Q: The surface this minibinder covers, on a putative bacterial amino acid racemase, includes an exposed strand and a largely hydrophobic patch lined by helices. The binder has 94 residues.

The target sequence is: MKTIGLIGGMSWESTITYYQVINTVIKERLGGLHSSKCILYSVDFQEIEECQSSGNWEKSAKILADAAIKLQEAGADFIVICTNTMHKVSDKIQESIHIPLLHIADVTATVLREKEIKKVALLGTKYTMGTRFL

The starting binder is: NNSFAVIIFGLDPVTGDFNIALFVLDKDVSEDAKQEVRDAVEEFVEEHPEPSNDDLLAILDKLMAIAKENPKILAFRSDADLMAYLISKIFRGQ

Computed backbone of the complex, before any changes:
Amino acid sequence: MKTIGLIGGMSWESTITYYQVINTVIKERLGGLHSSKCILYSVDFQEIEECQSSGNWEKSAKILADAAIKLQEAGADFIVICTNTMHKVSDKIQESIHIPLLHIADVTATVLREKEIKKVALLGTKYTMGTRFL
Amino acid sequence: NNSFAVIIFGLDPVTGDFNIALFVLDKDVSEDAKQEVRDAVEEFVEEHPEPSNDDLLAILDKLMAIAKENPKILAFRSDADLMAYLISKIFRGQ
């Protein structure tokens, strides 16, 4: 079983959701008492919130890249960010590590391609930034 | 081929509410179920040209209810569920 590096704390409630759903899927697939092998680096949300509210994406990218480096050094096989909003800085994080970062846009595209979907309806507010994709 | 998907994404990137929800209606989904989803989406777009987060949550819940009655619809309520799906495929080769 591969080891998942979780970057969480944005929020810790969202991180709990990721942890629960991931382990639910592992148990469903493998049965018994199987659970995910994972390492969580939980950031201080206050620091990230301040970066987002001031538009300092470079500082937030540095904080998350440091988290990713620590997870890689600890033996994670790939990285998951436990929120959609930080995917704006995913390229900067990926540049700092050699293990894959799973991006939600790539996951979505993989599912659509697997199911041969060519038509997509997008429903969202006009203020959804960096998360609109096809 | 009448296959399509619906993506619902929210406004609040800090909290992650709504994040990304995905509904896939591929060739295995009945035409009746596809029409039910199309009708729901078309009504939503007509009634909500500038939807709020509450509006988006309401259509999300409506599509989840349709998917519950039509299990061939591949439904992901959140980006966490989408990510878990990909993770499960990584382990499928074991």

How do the two fit together?

A: The binder's first strand pairs with the target's backbone at K119, A121 and L123, while its third helix lies across target residues including Y18, I22, I104 and V107. These structures, like the effect of every substitution, are computed predictions rather than measurements. Each trial changes the parent, meaning the best binder so far, and is compared with it.

Q: What does D79F do in the third helix?

A: It is predicted to be harmful. Aspartate hydrogen-bonds to target Y18 and touches N84 and I104. Phenylalanine reaches target V107 but gives up the hydrogen bond and the N84 contact, suggesting that a large nonpolar ring suits this partly polar spot poorly.

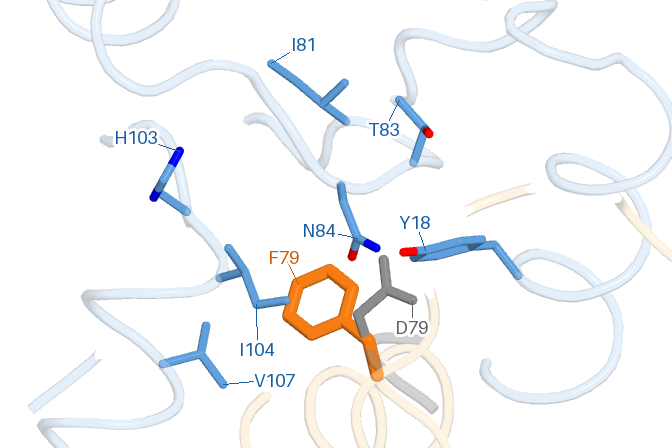
D79F is shown near target Y18, N84, I104 and V107, with the old side chain gray, the new one orange and target residues blue. The close-ups each come from a single predicted structure, whose polar contacts are dashed; the discussion ignores those that don't recur across predictions.

Q: What about A5Q, in the first strand?

A: That ranks lower. The backbone bonds to target K119 and A121 persist, and glutamine reaches target L112 and I117, but binder V24 loses contact with I117. The longer side chain may displace its neighbour.

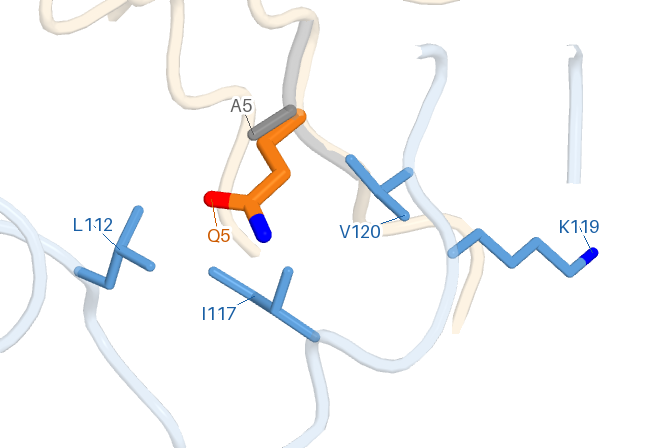
A5Q is shown with target L112, I117, K119 and V120.

Q: How does N19T fare in the second strand?

A: The ranking hardly moves, so the parent stays. Asparagine and threonine both only graze target N84, leaving little to gain or lose there.

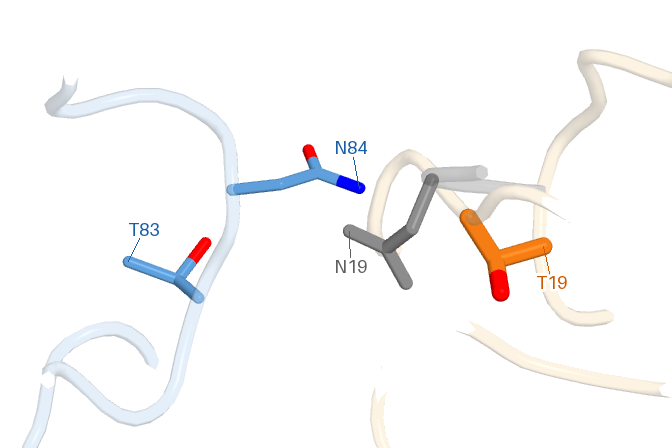
N19T is shown beside target T83 and N84.

Q: And L82I, in the third helix?

A: It ranks higher and becomes the parent. Leucine touches target I104 and V107, whereas isoleucine keeps only I104. Elsewhere, binder D79 gains a hydrogen bond to target N84, and binder L56 meets target T125. Branching closer to the backbone may adjust how the helix sits in this parent, though the local contacts alone do not explain the gain.

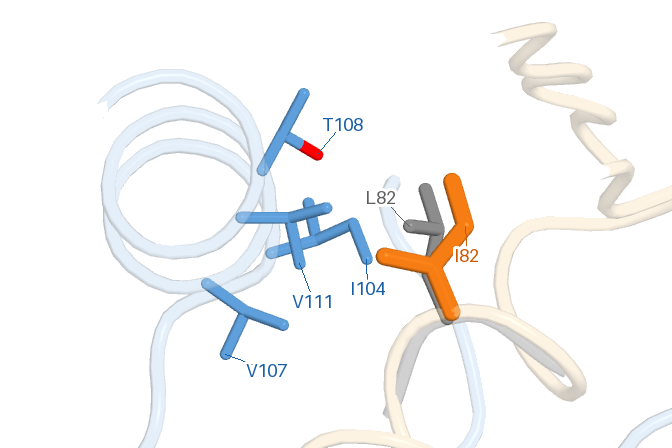
L82I is shown with target I104, V107, T108 and V111.

Q: What happens with A84L in the same helix?

A: The design ranks far lower, and alanine stays. Its methyl group nestles against target V21, I22 and V25. Leucine loses I22, binder I87 comes away from target I4 and F78, and binder F18 loses its backbone hydrogen bond to target N84. The likely cause is too much bulk where the helices approach closely.

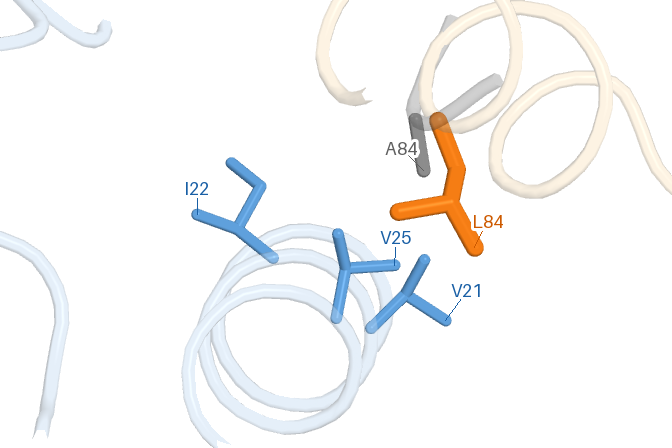
A84L is shown against target V21, I22 and V25.

Q: Does F9D, in the first strand, change anything?

A: It is predicted to be harmless, but is not kept. Aspartate preserves the backbone hydrogen bond to target L123, although binder D79 loses its bond to target N84. In this parent, strand pairing seems to matter more at position 9 than the ring does.

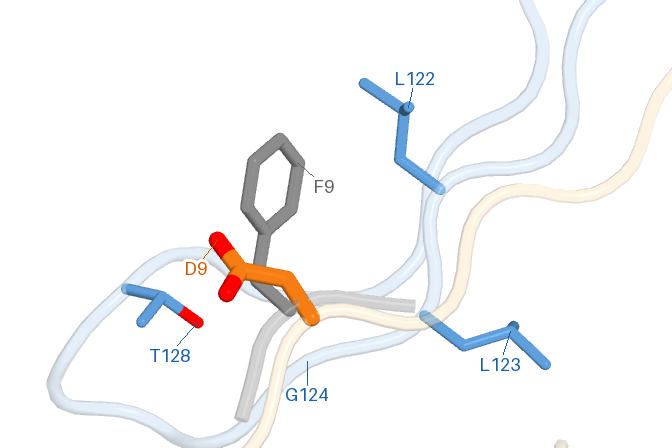
F9D is shown with target L122, L123, G124 and T128.

Q: What comes of L56R+R92H, in the second helix and the tail?

A: The pair ranks level with the parent, which stays. Leucine 56 touches target L123, G124 and T125, while arginine retains only T125. Histidine 92 removes a positive charge near target R29 and only brushes that residue. Lost packing and eased repulsion could cancel, or neither may matter much.

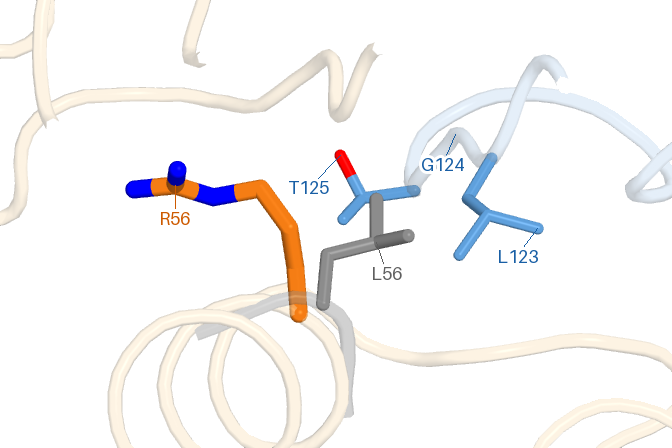
L56R is shown near target L123, G124 and T125.

Q: How about R38E, in the first helix?

A: It makes no clear difference and is set aside. Arginine rests against target F133, while glutamate finds no lasting partner. The salt bridge from binder D26 to target K115 also disappears, so neither contact looks essential.

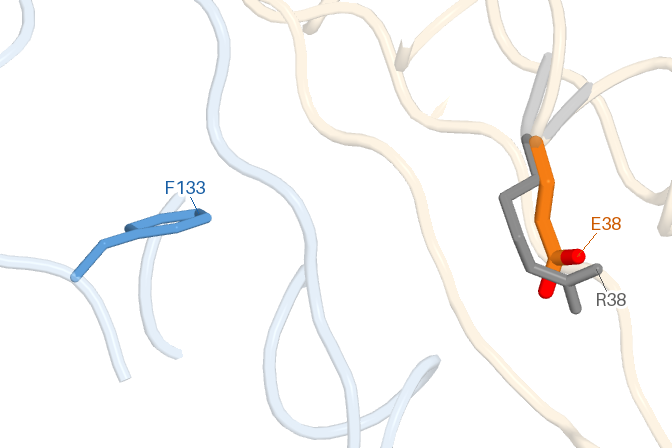
R38E is shown with target F133.

Q: And D26E, in the loop after the second strand?

A: The prediction is neutral, and aspartate remains. Glutamate is one carbon longer but carries the same charge, and it keeps both the packing and the salt bridge with target K115.

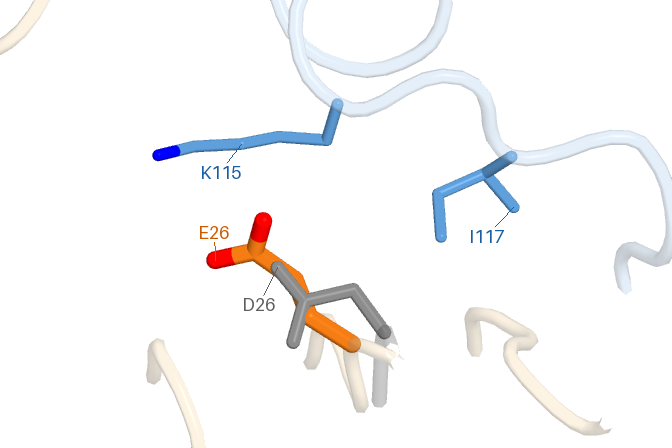
D26E is shown beside target K115 and I117.

Q: What does I7V+F91L do, in the first strand and the tail?

A: It ranks about the same and is not carried forward. Valine keeps isoleucine's contacts with target V120 and L122, along with the strand pairing. Leucine 91 still touches target M1, K2 and I26 but lacks the ring's reach to I4 and F78. Smaller hydrophobic residues appear tolerable at these two sites.

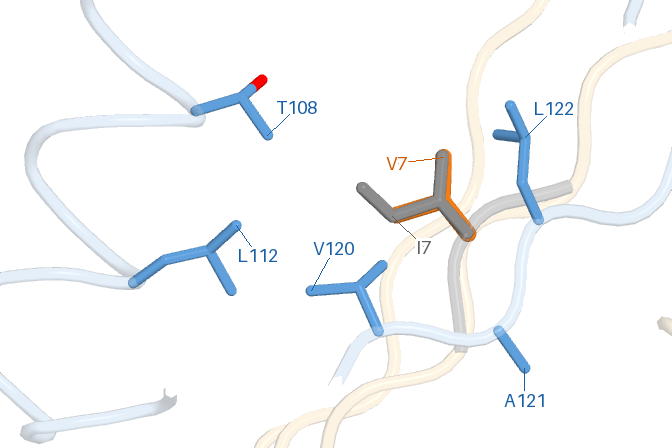
I7V is shown with target V120, A121 and L122.

Q: What about D79S, back in the third helix?

A: This substitution is predicted to be helpful and joins L82I in the parent. Serine drops the hydrogen bond to target Y18 but keeps the one to N84 and the contact with I104. Binder D17 now hydrogen-bonds to the backbone of target N84 and T85. A small, uncharged polar residue may let that aspartate approach. Since serine and phenylalanine both lose the Y18 bond, the ring's bulk or its loss of N84 is the likelier reason it ranks lower.

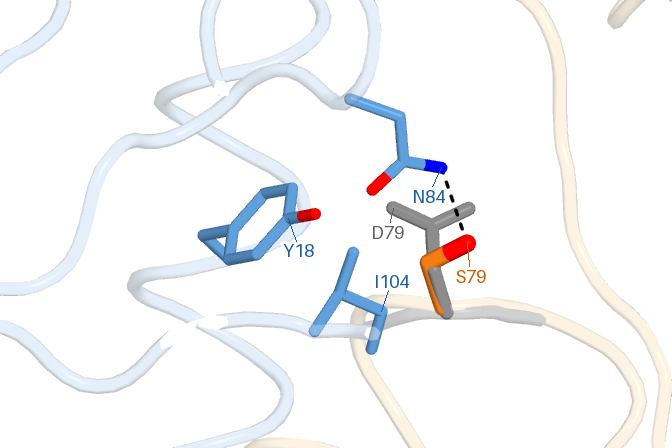
D79S is shown with target Y18, N84 and I104.

Q: How does I8H+E50L fare, in the first strand and a loop?

A: It is level with the parent and is not adopted. Isoleucine 8 lies against target L123, which histidine only skims, and position 50 has no consistent target contact with either residue. Other binder side chains also cover L123, which may cushion the loss.

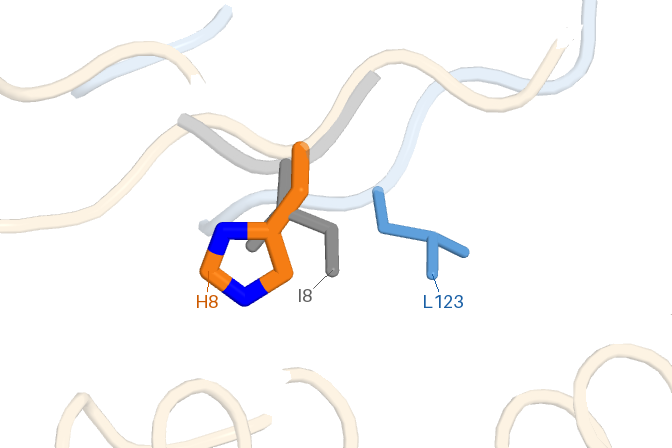
I8H is shown beside target L123.

Q: And I7K+L86R, in the first strand and third helix?

A: Together they rank higher, and both enter the parent. Lysine 7 keeps the strand pairing and the contact with target L122 but loses V120. Arginine 86 touches target V107, as leucine does. Both new residues have long hydrocarbon stems that can pack while their charged tips reach water.

Elsewhere, binder F9 gains target L134 and binder L11 gains target Y127 and T128, while binder I20 and L22 lose target I104 and V111, respectively. This shift in packing may explain the gain, but neither substitution can be credited alone.

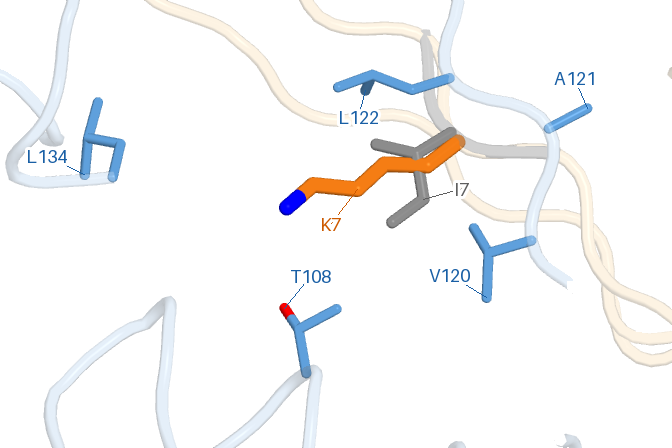
I7K is shown with target V120, A121, L122 and L134.

Q: What follows from F18P+F91I, in the second strand and the tail?

A: The pair is predicted to be harmless, with no gain to keep. Proline preserves the backbone hydrogen bond to target N84 but sheds the ring's contacts with T85, Y127, T128, T131, F133 and L134. Isoleucine 91 holds target M1, I4 and I26 and loses K2 and F78. New contacts from binder I87 to target V80 and binder I90 to target L102 might compensate.

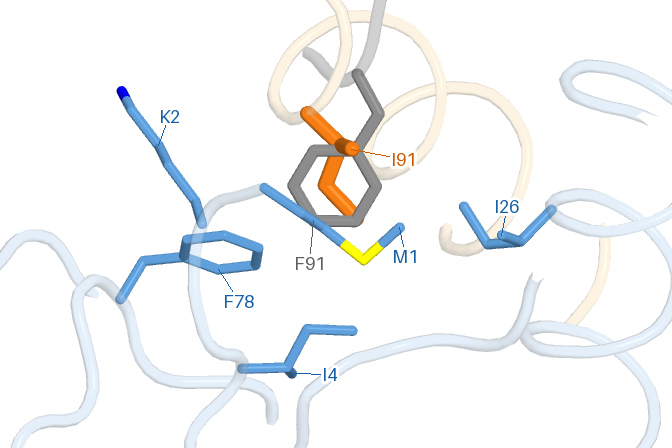
F91I is shown among target M1, K2, I4, I26 and F78.

Q: What if I82L restores the original leucine?

A: The ranking is essentially unchanged, so isoleucine stays. Both residues touch target I104 in this parent. The earlier advantage of isoleucine therefore seems to depend on the surrounding sequence.

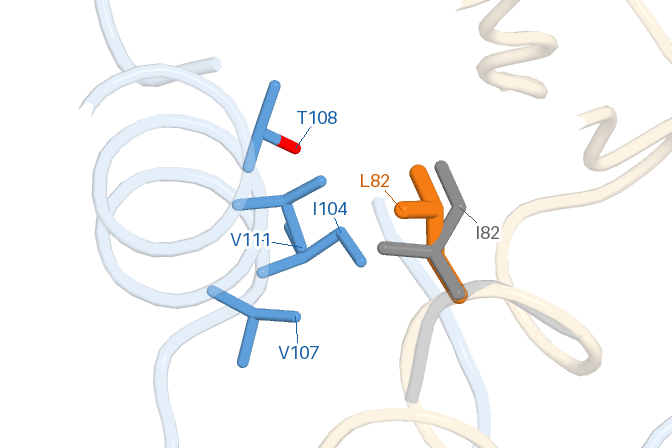
I82L is shown with target I104, V107, T108 and V111.

Q: How does the loop substitution D26I compare?

A: It ranks alongside the parent and is not retained. Isoleucine still touches target K115 but cannot form a salt bridge, and binder K89 now lies near that same positive charge. With aspartate, glutamate and isoleucine all tolerated, the bridge appears dispensable.

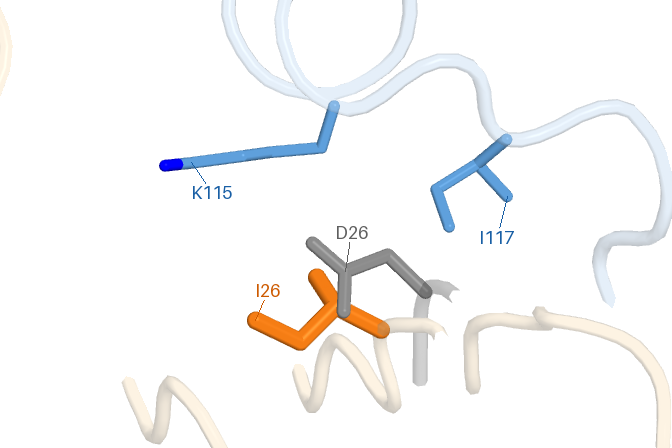
D26I is shown near target K115 and I117.

Q: What does F18P do by itself?

A: It comes out neutral, and the parent stands. The backbone bond to target N84 survives and the ring's broad packing disappears, while binder I20 picks up target L134. Tolerance of proline thus does not require F91I. The contacts do not explain why losing so much packing costs so little.

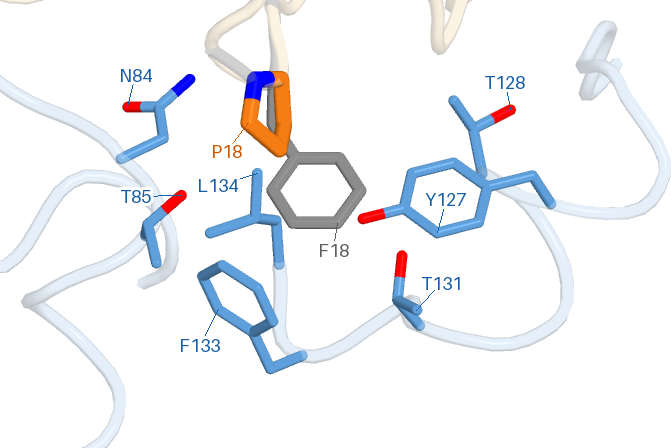
F18P is shown with target N84, T85, Y127, F133 and L134.

Q: And A5I, in the first strand?

A: It is predicted to be very harmful, so alanine is kept. Isoleucine maintains the backbone bonds and adds contacts with target L112, I117 and V120, but binder V24 loses target I117 and binder D26 no longer rests against target K115. Glutamine disturbs V24 in the same way, suggesting that size is the problem whether the side chain is polar or hydrophobic.

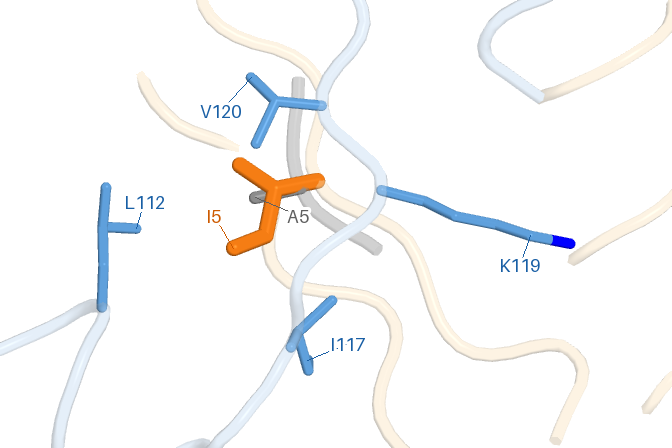
A5I is shown with target L112, I117, K119 and V120.

Q: What about S88D+F91Y, in the third helix and the tail?

A: There is no clear change in rank, and neither is kept. Serine 88 touches target R29, while aspartate adds a salt bridge to it and a contact with V25. Tyrosine 91 retains phenylalanine's packing and hydrogen-bonds to the backbone of target K2. These added polar bonds may only repay the cost of separating the groups from water.

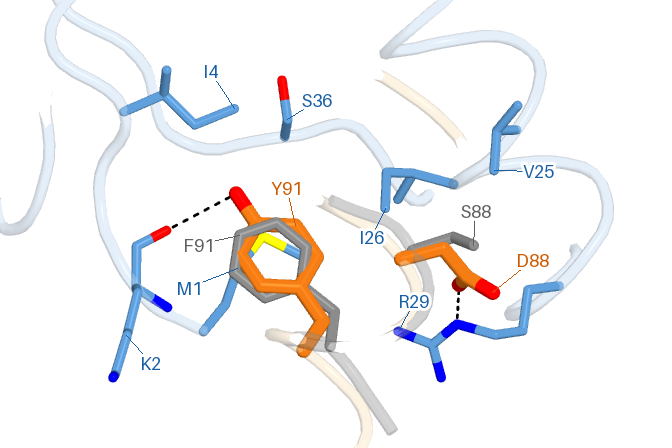
S88D+F91Y is shown with target M1, K2, I4, V25, I26 and R29.

Q: Which design ranks highest overall?

A: The one carrying I7K+D79S+L82I+L86R. It ranks far higher than the start, and its interface is predicted with confidence.

Its sequence is: NNSFAVKIFGLDPVTGDFNIALFVLDKDVSEDAKQEVRDAVEEFVEEHPEPSNDDLLAILDKLMAIAKENPKILAFRSSADIMAYRISKIFRGQ

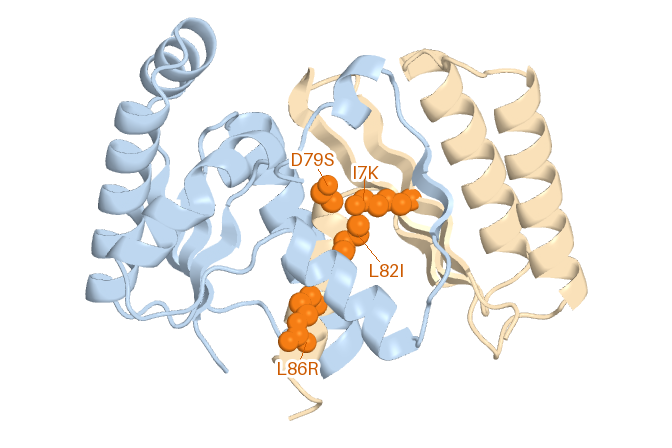
The final complex is shown with the target pale blue, the binder pale orange and the side chains that differ from the start as orange spheres.

Q: What does this target want from a binder?

A: The predictions favor a paired strand and a closely fitting helix. Binder positions 5, 7 and 9 supply backbone bonds to target K119, A121 and L123. On the helix, binder M83 and I87 cover hydrophobic target residues, though neither is varied here, and position 82 accepts isoleucine or, in the final setting, leucine against target I104.

At binder position 79, small, polar serine is favored beside target N84, and phenylalanine is best avoided. Lysine 7 and arginine 86 are favored as a pair. Position 91 accepts several hydrophobic or aromatic residues in the combinations tried, and salt bridges from positions 26 and 88 bring no evident benefit.

Above all, the predictions favor alanine at binder positions 5 and 84. Every larger side chain tried there ranks lower and costs neighbouring residues their contacts, even when it makes new ones of its own.